Substitutions in an antibody Fv against a cupin domain

The target is a cupin type-2 domain-containing protein from Deinococcaceae.

Target sequence: MEKLSVDFSSASSFRALPATVGMLTFTAGTRLPAQGVSVHAQDEVSFILKGELRATSGGESWTLREGDVTLIPAGEEHWADVVSDVTLCYVLLERPTERNAP

Starting Fv, with VH and VL each numbered sequentially: VH: QVQLVQSGGGVVQPRRSLRLSCAASGFTFPAYLEHWVRQAPGKGLEWVAVILVDENAIYYADSVKGRFTVSRDNSKNTLYLQMNSLRAEDTSVYYCARRSSWNTSPGSPPTISETWGQGTLVTVSS VL: QPVLTQPPSASGSPGQRVTISCSGSSSNIGRSSVNWYQQLPGTAPKLLIYSNNQRPSGVPDRFSGSKSGTSASLAISGLQSEDEAVYYCAALDRSRRLHYVFGGGTKLTVL

Predicted complex (target, then binder):
């Protein structure tokens, strides 16, 4: 069994193909990402475990709090402001056939 | 501000190869998305490849997969499209495009811009 | 045939509002963000709208985008003669492998 702990006494993520599961904390006042926007090839599911953040994704803005679950689709530009200290668990889902390296 | 200058086009015979270049010049913010798009004469736009820069992940259209390869030379700020086994249906104007983002002030939404190259004609004929 | 369907043409008079539709499916518009591009005659495309309804730097607010279900719309208010161009919608498609697709384009004529 692999475990992620909110105090990060173990690893902050693990792989369960086709998924990566991780846990993160952010302090109030943080901008995610620090500069610009994020986009990635995986669908991202996030579970807000503690705190509050204001997220904008696909041109929609939401206040996210404890108990909320979100899906950010692959290819969607997104960013967030952390309103109060946040702990979240995320799952990144890869499509099995899509990644081509040069 | 940023300018994408393309080169490497021309007339080639079928089954030959050609490499297109897309060089960024001028001041630029870091790109997070780059793509190659083509347009056959008198036709609409067709996606060729997309690059998710942070992941270094490249995705190709089915029509070119296995024949075309994208690469980058970060020291020259240049994107390349290597086109192998060219076919008549590859005849198009080829565009590169670059999308960048940055913060202009604290608390403001991010700023986005996208720059396109001027286009490079590739003609594949026997 | 383009995966995203647009009307081949649209028209309007100066000062009017014109909308251009883009119909897709649950594998593209239904589950991903829509971009809109303007292509003036003889030039490279220009990004007008990204992330369904966001304008990049330098695009005036008379251009707006929206998305509902599997369809998207570009609205141009205060139509001007320089808006005469071909407009393309674009989205990520997942019906096969992950890839971007364009609509067939809509030629806008300013009367």
């Amino acid at each position: 069994m692999e475990k992620l702990s909110v105090d990060f006494s173990s690893a902050s993520s693990f792989r369960a193909l086709p998924a990566t599961v991780g846990m993160l904390t952010f302090t109030a006042g943080t901008r995610l990402p620090a500069q610009g926007v994020s986009v990635h090839a995986q669908d991202e599911v996030s579970f807000i475990l503690k705190g509050e953040l204001r997220a904008t994704s696909g041109g929609e803005s939401w206040t996210l709090r404890e108990g909320d679950v979100t899906l950010i689709p692959a290819g969607e530009e997104h960013w967030a402001d952390v309103v109060s200290d946040v702990t979240l668990c995320y799952v990144l889902l890869e499509r099995p056939t899509e990644r081509n390296a040069p | 501000q940023v300018q994408l200058v393309q080169s490497g086009g021309g007339v080639v015979q079928p089954r030959r190869s050609l490499r297109l270049s897309c060089a960024a010049s001028g001041f630029t913010f870091p790109a997070y998305l780059e793509h190659w798009v083509r347009q056959a004469p008198g036709k609409g736009l067709e996606w060729v490849a997309v690059i998710l820069v942070d992941e270094n992940a490249i995705y190709y259209a089915d029509s070119v997969k296995g024949r075309f390869t994208v690469s980058r030379d970060n020291s020259k700020n240049t994107l390349y499209l290597q086109m192998n086994s060219l076919r008549a249906e590859d005849t198009s104007v080829y565009y590169c495009a670059r999308r960048s983002s940055w913060n202009t002030s604290p608390g403001s939404p991010p700023t986005i811009s996208e720059t396109w190259g001027q286009g490079t004609l590739v003609t594949v004929s026997s | 045939q383009p995966v995203l369907t647009q009307p081949p043409s649209a028209s309007g008079s100066p000062g009017q509002r014109v909308t251009i539709s883009c119909s897709g499916s649950s594998s593209n518009i239904g589950r991903s963000s829509v971009n809109w591009y303007q292509q003036l005659p003889g030039t490279a495309p220009k990004l007008l709208i990204y992330s369904n309804n966001q304008r990049p730097s330098g695009v005036p607010d008379r251009f707006s985008g929206s998305k509902s279900g599997t369809s998207a719309s570009l609205a141009i208010s205060g139509l001007q003669s320089e808006d005469e161009a071909v407009y393309y919608c674009a989205a990520l498609d997942r019906s096969r492998r992950l890839h971007y697709v364009f609509g067939g384009g809509t030629k806008l004529t300013v009367l």

Every structure here, and every judgement that binding rises, falls or holds, is computed rather than measured.

1. Q: Determine whether the variant with VH Y32L, VH S113R and VL S33A retains, exceeds or falls short of the starting design's predicted binding. A: It exceeds it and becomes the working design. In CDR-H1, leucine keeps tyrosine's packing against target V37 and V39 but gives up the contact with E77, while neighbouring VH L33 now reaches V39. In CDR-L1, alanine trades serine's hydrogen bond to target E76 for packing on G58. VH 113 makes no lasting contact either way. Closer nonpolar packing may outweigh the lost hydrogen bonds, though no single substitution can take the credit.

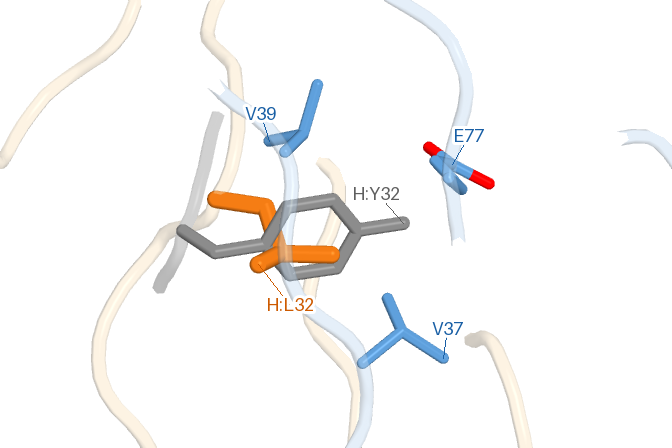
VH Y32L beside target V37, V39 and E77, with the old side chain gray, the new one orange and target residues blue. In every panel, a dashed line is a polar contact in that particular model; only those that persist from model to model count as bonds in the text.

2. Q: What is the verdict on VH S101V, VH W102P and VL R96N? A: Very unfavourable, with much weaker predicted binding. In CDR-H3, valine lacks the hydroxyl that bonds serine to the target's V37 backbone, and VH N103 loses its hold on target A34 and Q35. The light contacts of VH W102 and VL R96 also disappear. A branched residue followed by proline may distort the loop. The working design stands.

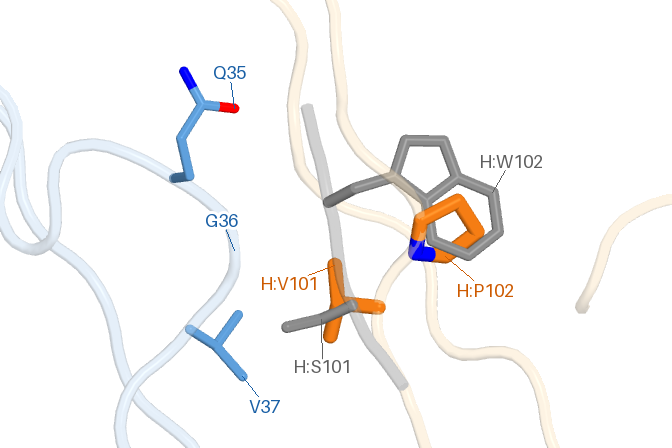
VH S101V and W102P with target Q35, G36 and V37.

3. Q: Explain what VH L32Y and VH I58K do to predicted binding. A: They impair it and are discarded. Tyrosine recovers its hydrogen bond to target E77, but VH R99 stops packing against that glutamate. In CDR-H2, isoleucine grazes target R99, whereas lysine finds no steady partner, perhaps because like charges repel. Either substitution could be responsible.

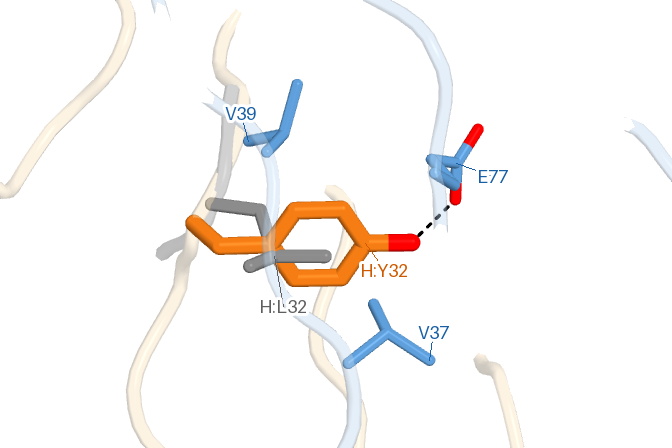
VH L32Y with target V37, V39 and E77.

4. Q: Is the variant with VL R94G and VL R97N predicted to bind worse than the working design? A: Yes, worse, so it is set aside. In CDR-L3, R94 rests on target P73, while R97 forms a salt bridge with target D43, bonds to the A41 backbone and packs on A74 and R95. Their replacements only skim the target's 95–98 stretch. The pose shifts, and VL R31 takes over the salt bridge. Removing these long side chains together probably leaves the loop poorly anchored.

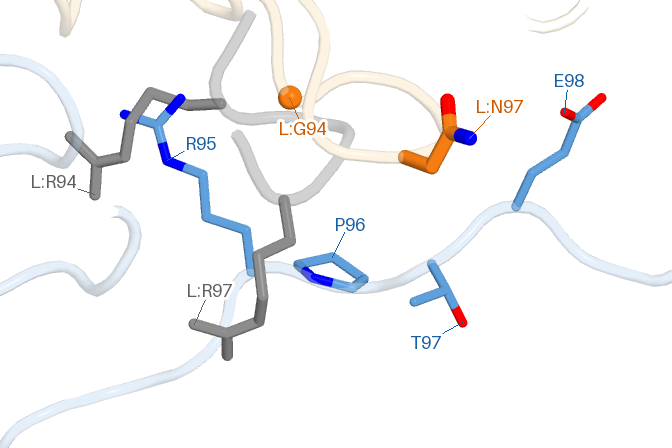
VL R97N and R94G near target R95, P96, T97 and E98, with the old binder superimposed on the new pose.

5. Q: Is the variant with VH L33F, VH E55R and VH S101A expected to bind the target worse? A: Yes, far worse, and nothing is kept. In CDR-H2, E55 lies against target H40 and A41 and hydrogen-bonds to Q42 and the A41 backbone. Arginine, longer and oppositely charged, keeps none of this. Phenylalanine loses leucine's packing on target V39, and alanine cannot bond to the V37 backbone. With all three loops of VH disturbed, the blame cannot be divided.

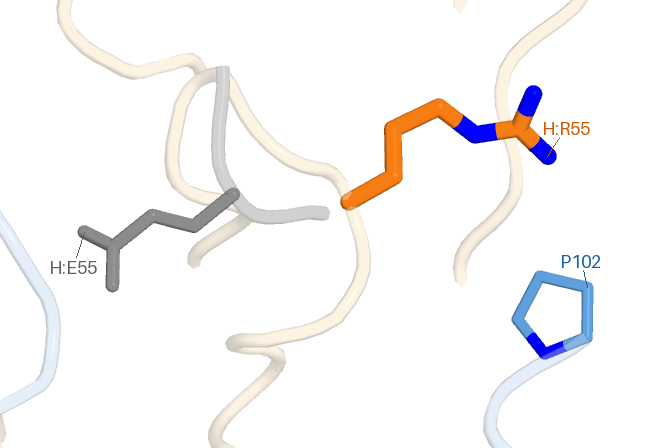
VH E55R and target P102, with the old binder superimposed on the new pose.

6. Q: Do VH I58V, VH R113Q and VL R97V reduce predicted affinity? A: No, they leave it about as it is, and the working design stays. VL V97 gives up the salt bridge to target D43 but packs on R95 and E98, and it removes a positive charge from beside target R95. These effects may cancel, so the salt bridge appears dispensable. VH V58 touches the target's tail only lightly, and VH 113 remains out of contact.

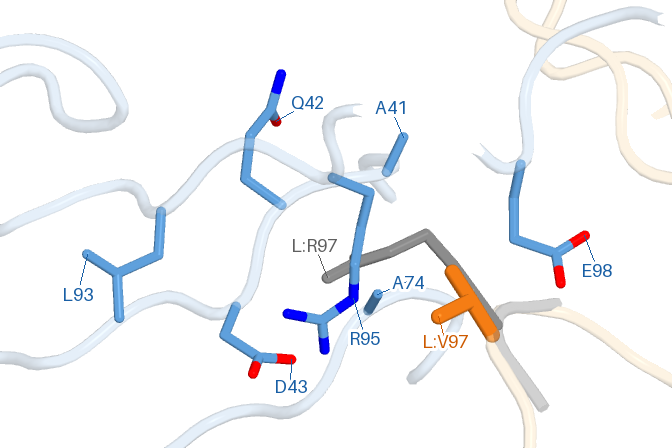
VL R97V with target A41, Q42, D43, A74, L93, R95 and E98.

7. Q: Determine whether the variant with VH I58V and VH S101A retains, exceeds or falls short of the working design's predicted binding. A: It falls short and is dropped. Alanine packs on target G36 and V37 without serine's hydrogen bond. Further along CDR-H3, N103 loses its bond to target A34, and G107 and S108 release target R31. Since I58V is tolerated in round 6, a loosened CDR-H3 is the likelier cause, although neither substitution is tested alone.

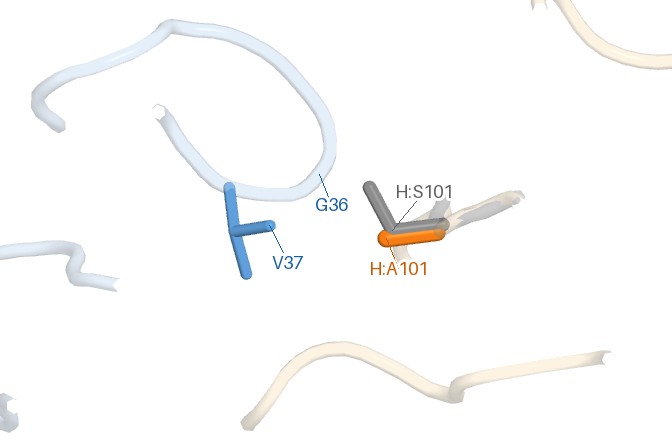
VH S101A with target G36 and V37.

8. Q: What is the verdict on VH S101N, VH S108T and VL R94Q? A: Unfavourable: predicted binding weakens, and the working design is unchanged. The substituted sites look intact. Asparagine still bonds to the target's V37 backbone, threonine keeps the backbone bond to target R31, and glutamine stays on P73 while adding a bond to E76. However, VH N103 lets go of target A34 and Q35. A larger residue at VH 101 may displace the loop even when its own hydrogen bond survives.

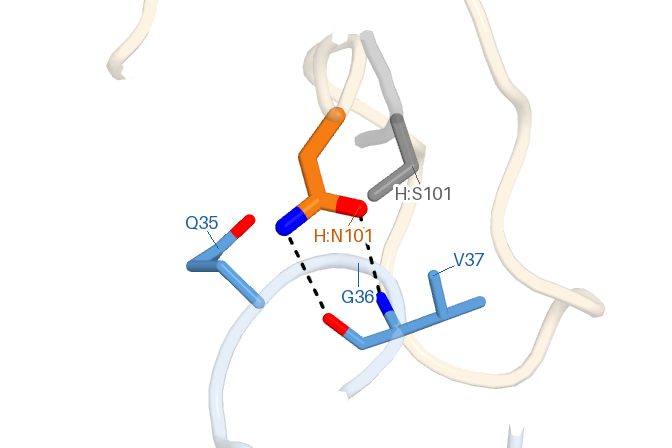
VH S101N with target Q35, G36 and V37.

9. Q: Explain what VL A33F and VL N52G do to predicted binding. A: They impair it severely and are not adopted. Phenylalanine extends alanine's contact with target G58 to E60, glycine in CDR-L2 loses a faint contact with G58 and G59, and VH G107 no longer bonds to target R31. These changes hardly explain so large a drop. The ring may be too bulky against this glycine-rich turn, or the new glycine may loosen CDR-L2.

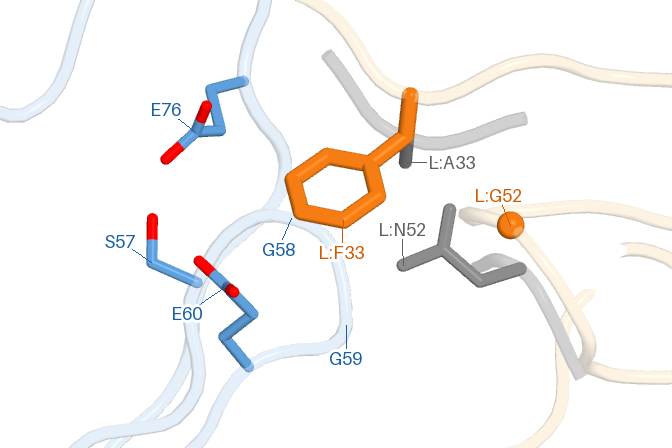
VL A33F and N52G with target S57, G58, G59, E60 and E76.

10. Q: Is the variant with VH S101A, VH W102Y and VH R113S predicted to bind worse than the working design? A: No, they are comparable, so the working design remains. Alanine again lacks the bond to the target's V37 backbone, but this time N103 and the rest of CDR-H3 keep their contacts. Tyrosine just brushes target G36, and position 113 touches nothing consistently. Serine's hydrogen bond therefore seems replaceable when the loop stays seated, possibly with help from the accompanying substitutions.

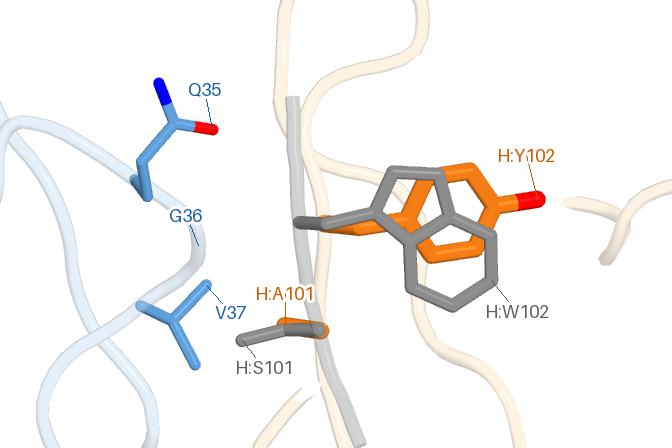
VH S101A and W102Y with target Q35, G36 and V37.

11. Q: Is the variant with VH E55W, VH N103Y and VL L98Y expected to bind the target worse? A: Yes, much worse, and it is rejected. Tryptophan bonds to the target's V39 backbone but loses glutamate's bonds to A41 and Q42. VH Y103 packs on target R31 and Q35 without reproducing the amide's bonds to the A34 and G36 backbone. In CDR-L3, tyrosine keeps only G75 from leucine's site on target A41, A74 and G75. Large rings probably fit these close approaches badly, though their separate costs are unknown.

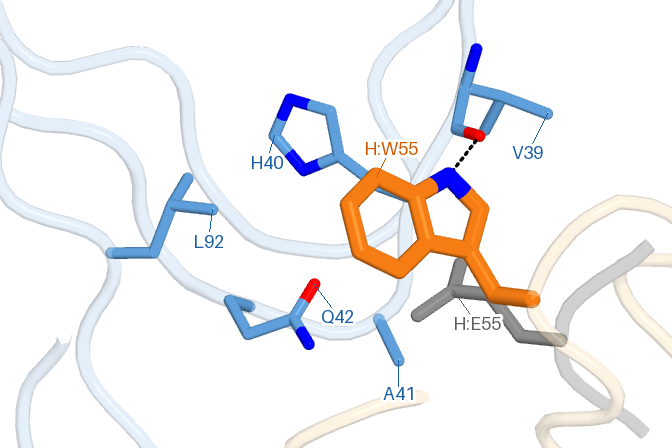
VH E55W with target V39, H40, A41, Q42 and L92.

12. Q: Do VH L32Y and VL L98M reduce predicted affinity? A: No, it stays about level, and neither is carried forward. Flexible, nonpolar methionine covers target A41, A74 and G75 as leucine does. Tyrosine regains its bond to target E77, and CDR-L2 engages G58 and G59, while VH E55 loses its bond to Q42. Tyrosine at VH 32 is thus tolerable here, which casts some suspicion on I58K in round 3.

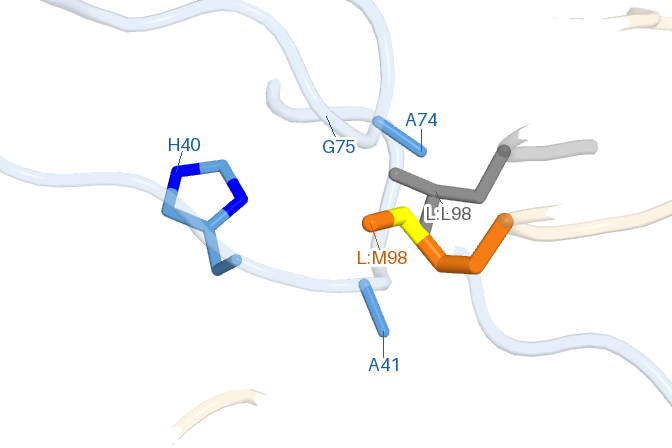
VL L98M with target H40, A41, A74 and G75.

13. Q: Determine whether the variant with VH W102Y and VL S95R retains, exceeds or falls short of the working design's predicted binding. A: It exceeds it, and both substitutions enter the working design. Tyrosine, like tryptophan, only grazes target Q35 and G36, and VL 95 in CDR-L3 has no stable contact before or after. Framework residue VH Y60 gains packing on target N100. The contacts do little to explain the gain, which might reflect loop shape or attraction to the acidic target.

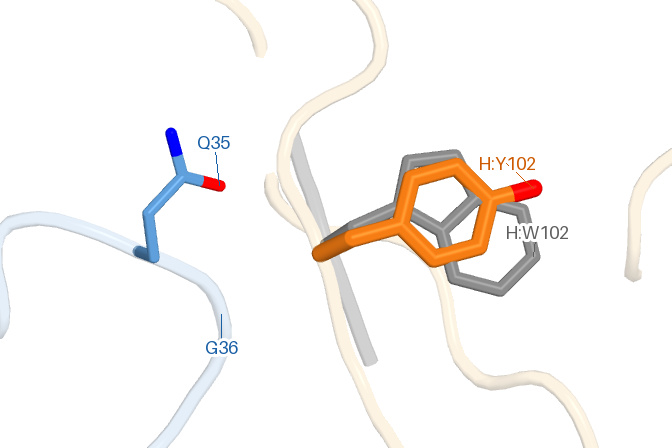
VH W102Y with target Q35 and G36.

14. Q: What is the verdict on VH A31P, VH E55Q and VH G107T? A: Neutral: predicted binding is about the same, and the working design stands. Glutamine preserves the packing on target H40 and the bond to the A41 backbone, and also bonds to Q42. This suggests that size and hydrogen bonding matter more than negative charge at VH 55. Threonine in CDR-H3 loses glycine's backbone bond to target R31, and position 31 in CDR-H1 stays clear of the target.

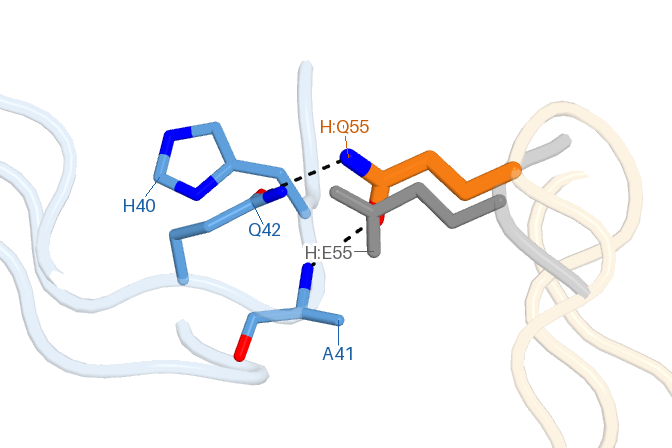
VH E55Q with target H40, A41 and Q42.

15. Q: Explain what VH I112Y and VL Y100F do to predicted binding. A: They weaken it greatly, so neither is kept. In CDR-H3, isoleucine barely reaches target V37 and E77, whereas tyrosine packs on both and bonds to E77. Yet the loop loses its bonds to target A34 and R31, suggesting that the ring pushes it out of place. Phenylalanine in CDR-L3 loses a slight contact with target G75 and may contribute too.

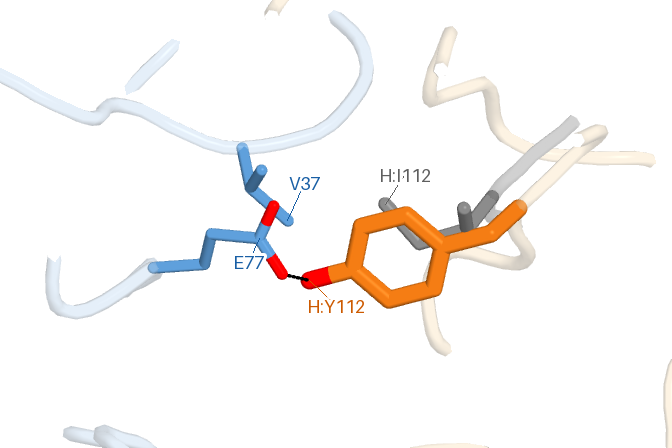
VH I112Y with target V37 and E77.

16. Q: Is the variant with VH S101V and VL R31D predicted to bind worse than the working design? A: Yes, far worse, and it is discarded. As in round 2, valine cannot bond to the target's V37 backbone, and VH N103 loses its bond to A34. Since alanine can be tolerated, valine's branching is a plausible culprit. In CDR-L1, aspartate also puts a negative charge near target E76, which may add repulsion.

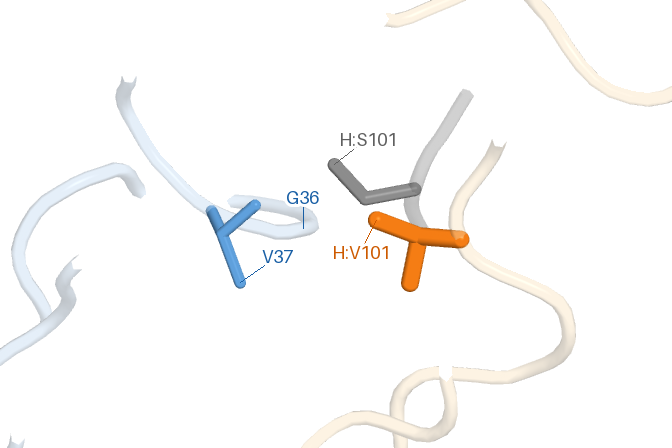
VH S101V with target G36 and V37.

The best design overall comes from round 13. It carries VH Y32L, W102Y and S113R with VL S33A and S95R, has a confidently modelled interface, and is predicted to bind better than the start.

Final sequence: VH: QVQLVQSGGGVVQPRRSLRLSCAASGFTFPALLEHWVRQAPGKGLEWVAVILVDENAIYYADSVKGRFTVSRDNSKNTLYLQMNSLRAEDTSVYYCARRSSYNTSPGSPPTIRETWGQGTLVTVSS VL: QPVLTQPPSASGSPGQRVTISCSGSSSNIGRSAVNWYQQLPGTAPKLLIYSNNQRPSGVPDRFSGSKSGTSASLAISGLQSEDEAVYYCAALDRRRRLHYVFGGGTKLTVL

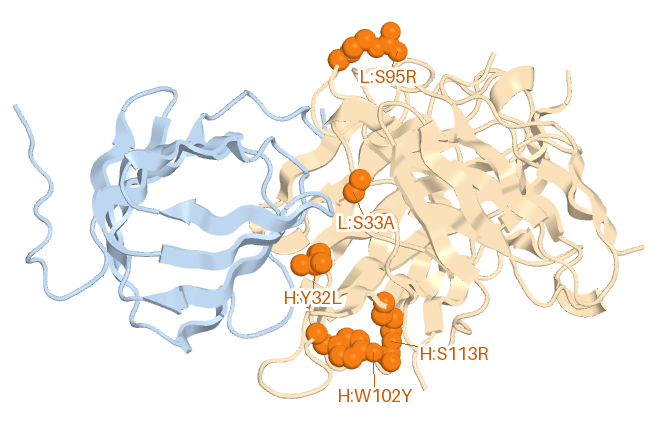
The final complex, with the target pale blue, the binder pale orange and side chains that differ from the start as orange spheres.

The predictions favour a CDR-H3 seated closely on the target's 34–37 loop. That means a small residue at VH 101, preferably serine, and asparagine at VH 103 to bond to the exposed backbone. Every variant that loses the N103 bond to target A34 is predicted to bind worse. VH P109 and P110 cover target W79, the backbone of VH G107 and S108 meets target R31, and VH R99 pairs with target E77.

Around target V37 and V39, the favoured design has leucines at VH 32 and 33. Target H40 and A41 suit glutamate or glutamine at VH 55, and the A74–G75 patch suits leucine or methionine at VL 98. Alanine at VL 33 fits against target G58. Arginines at VL 94 and 97 meet target E76 and D43, although valine can serve at 97.

The predictions argue against valine or asparagine at VH 101, proline at VH 102, arginine at VH 55, aspartate at VL 31 and shortening VL 94 and 97 together. They also disfavour new aromatic rings at VH 33, 55, 103 and 112 or VL 33 and 98. Each warning rests on combined substitutions, but together they suggest that an added local contact rarely pays for unseating a loop.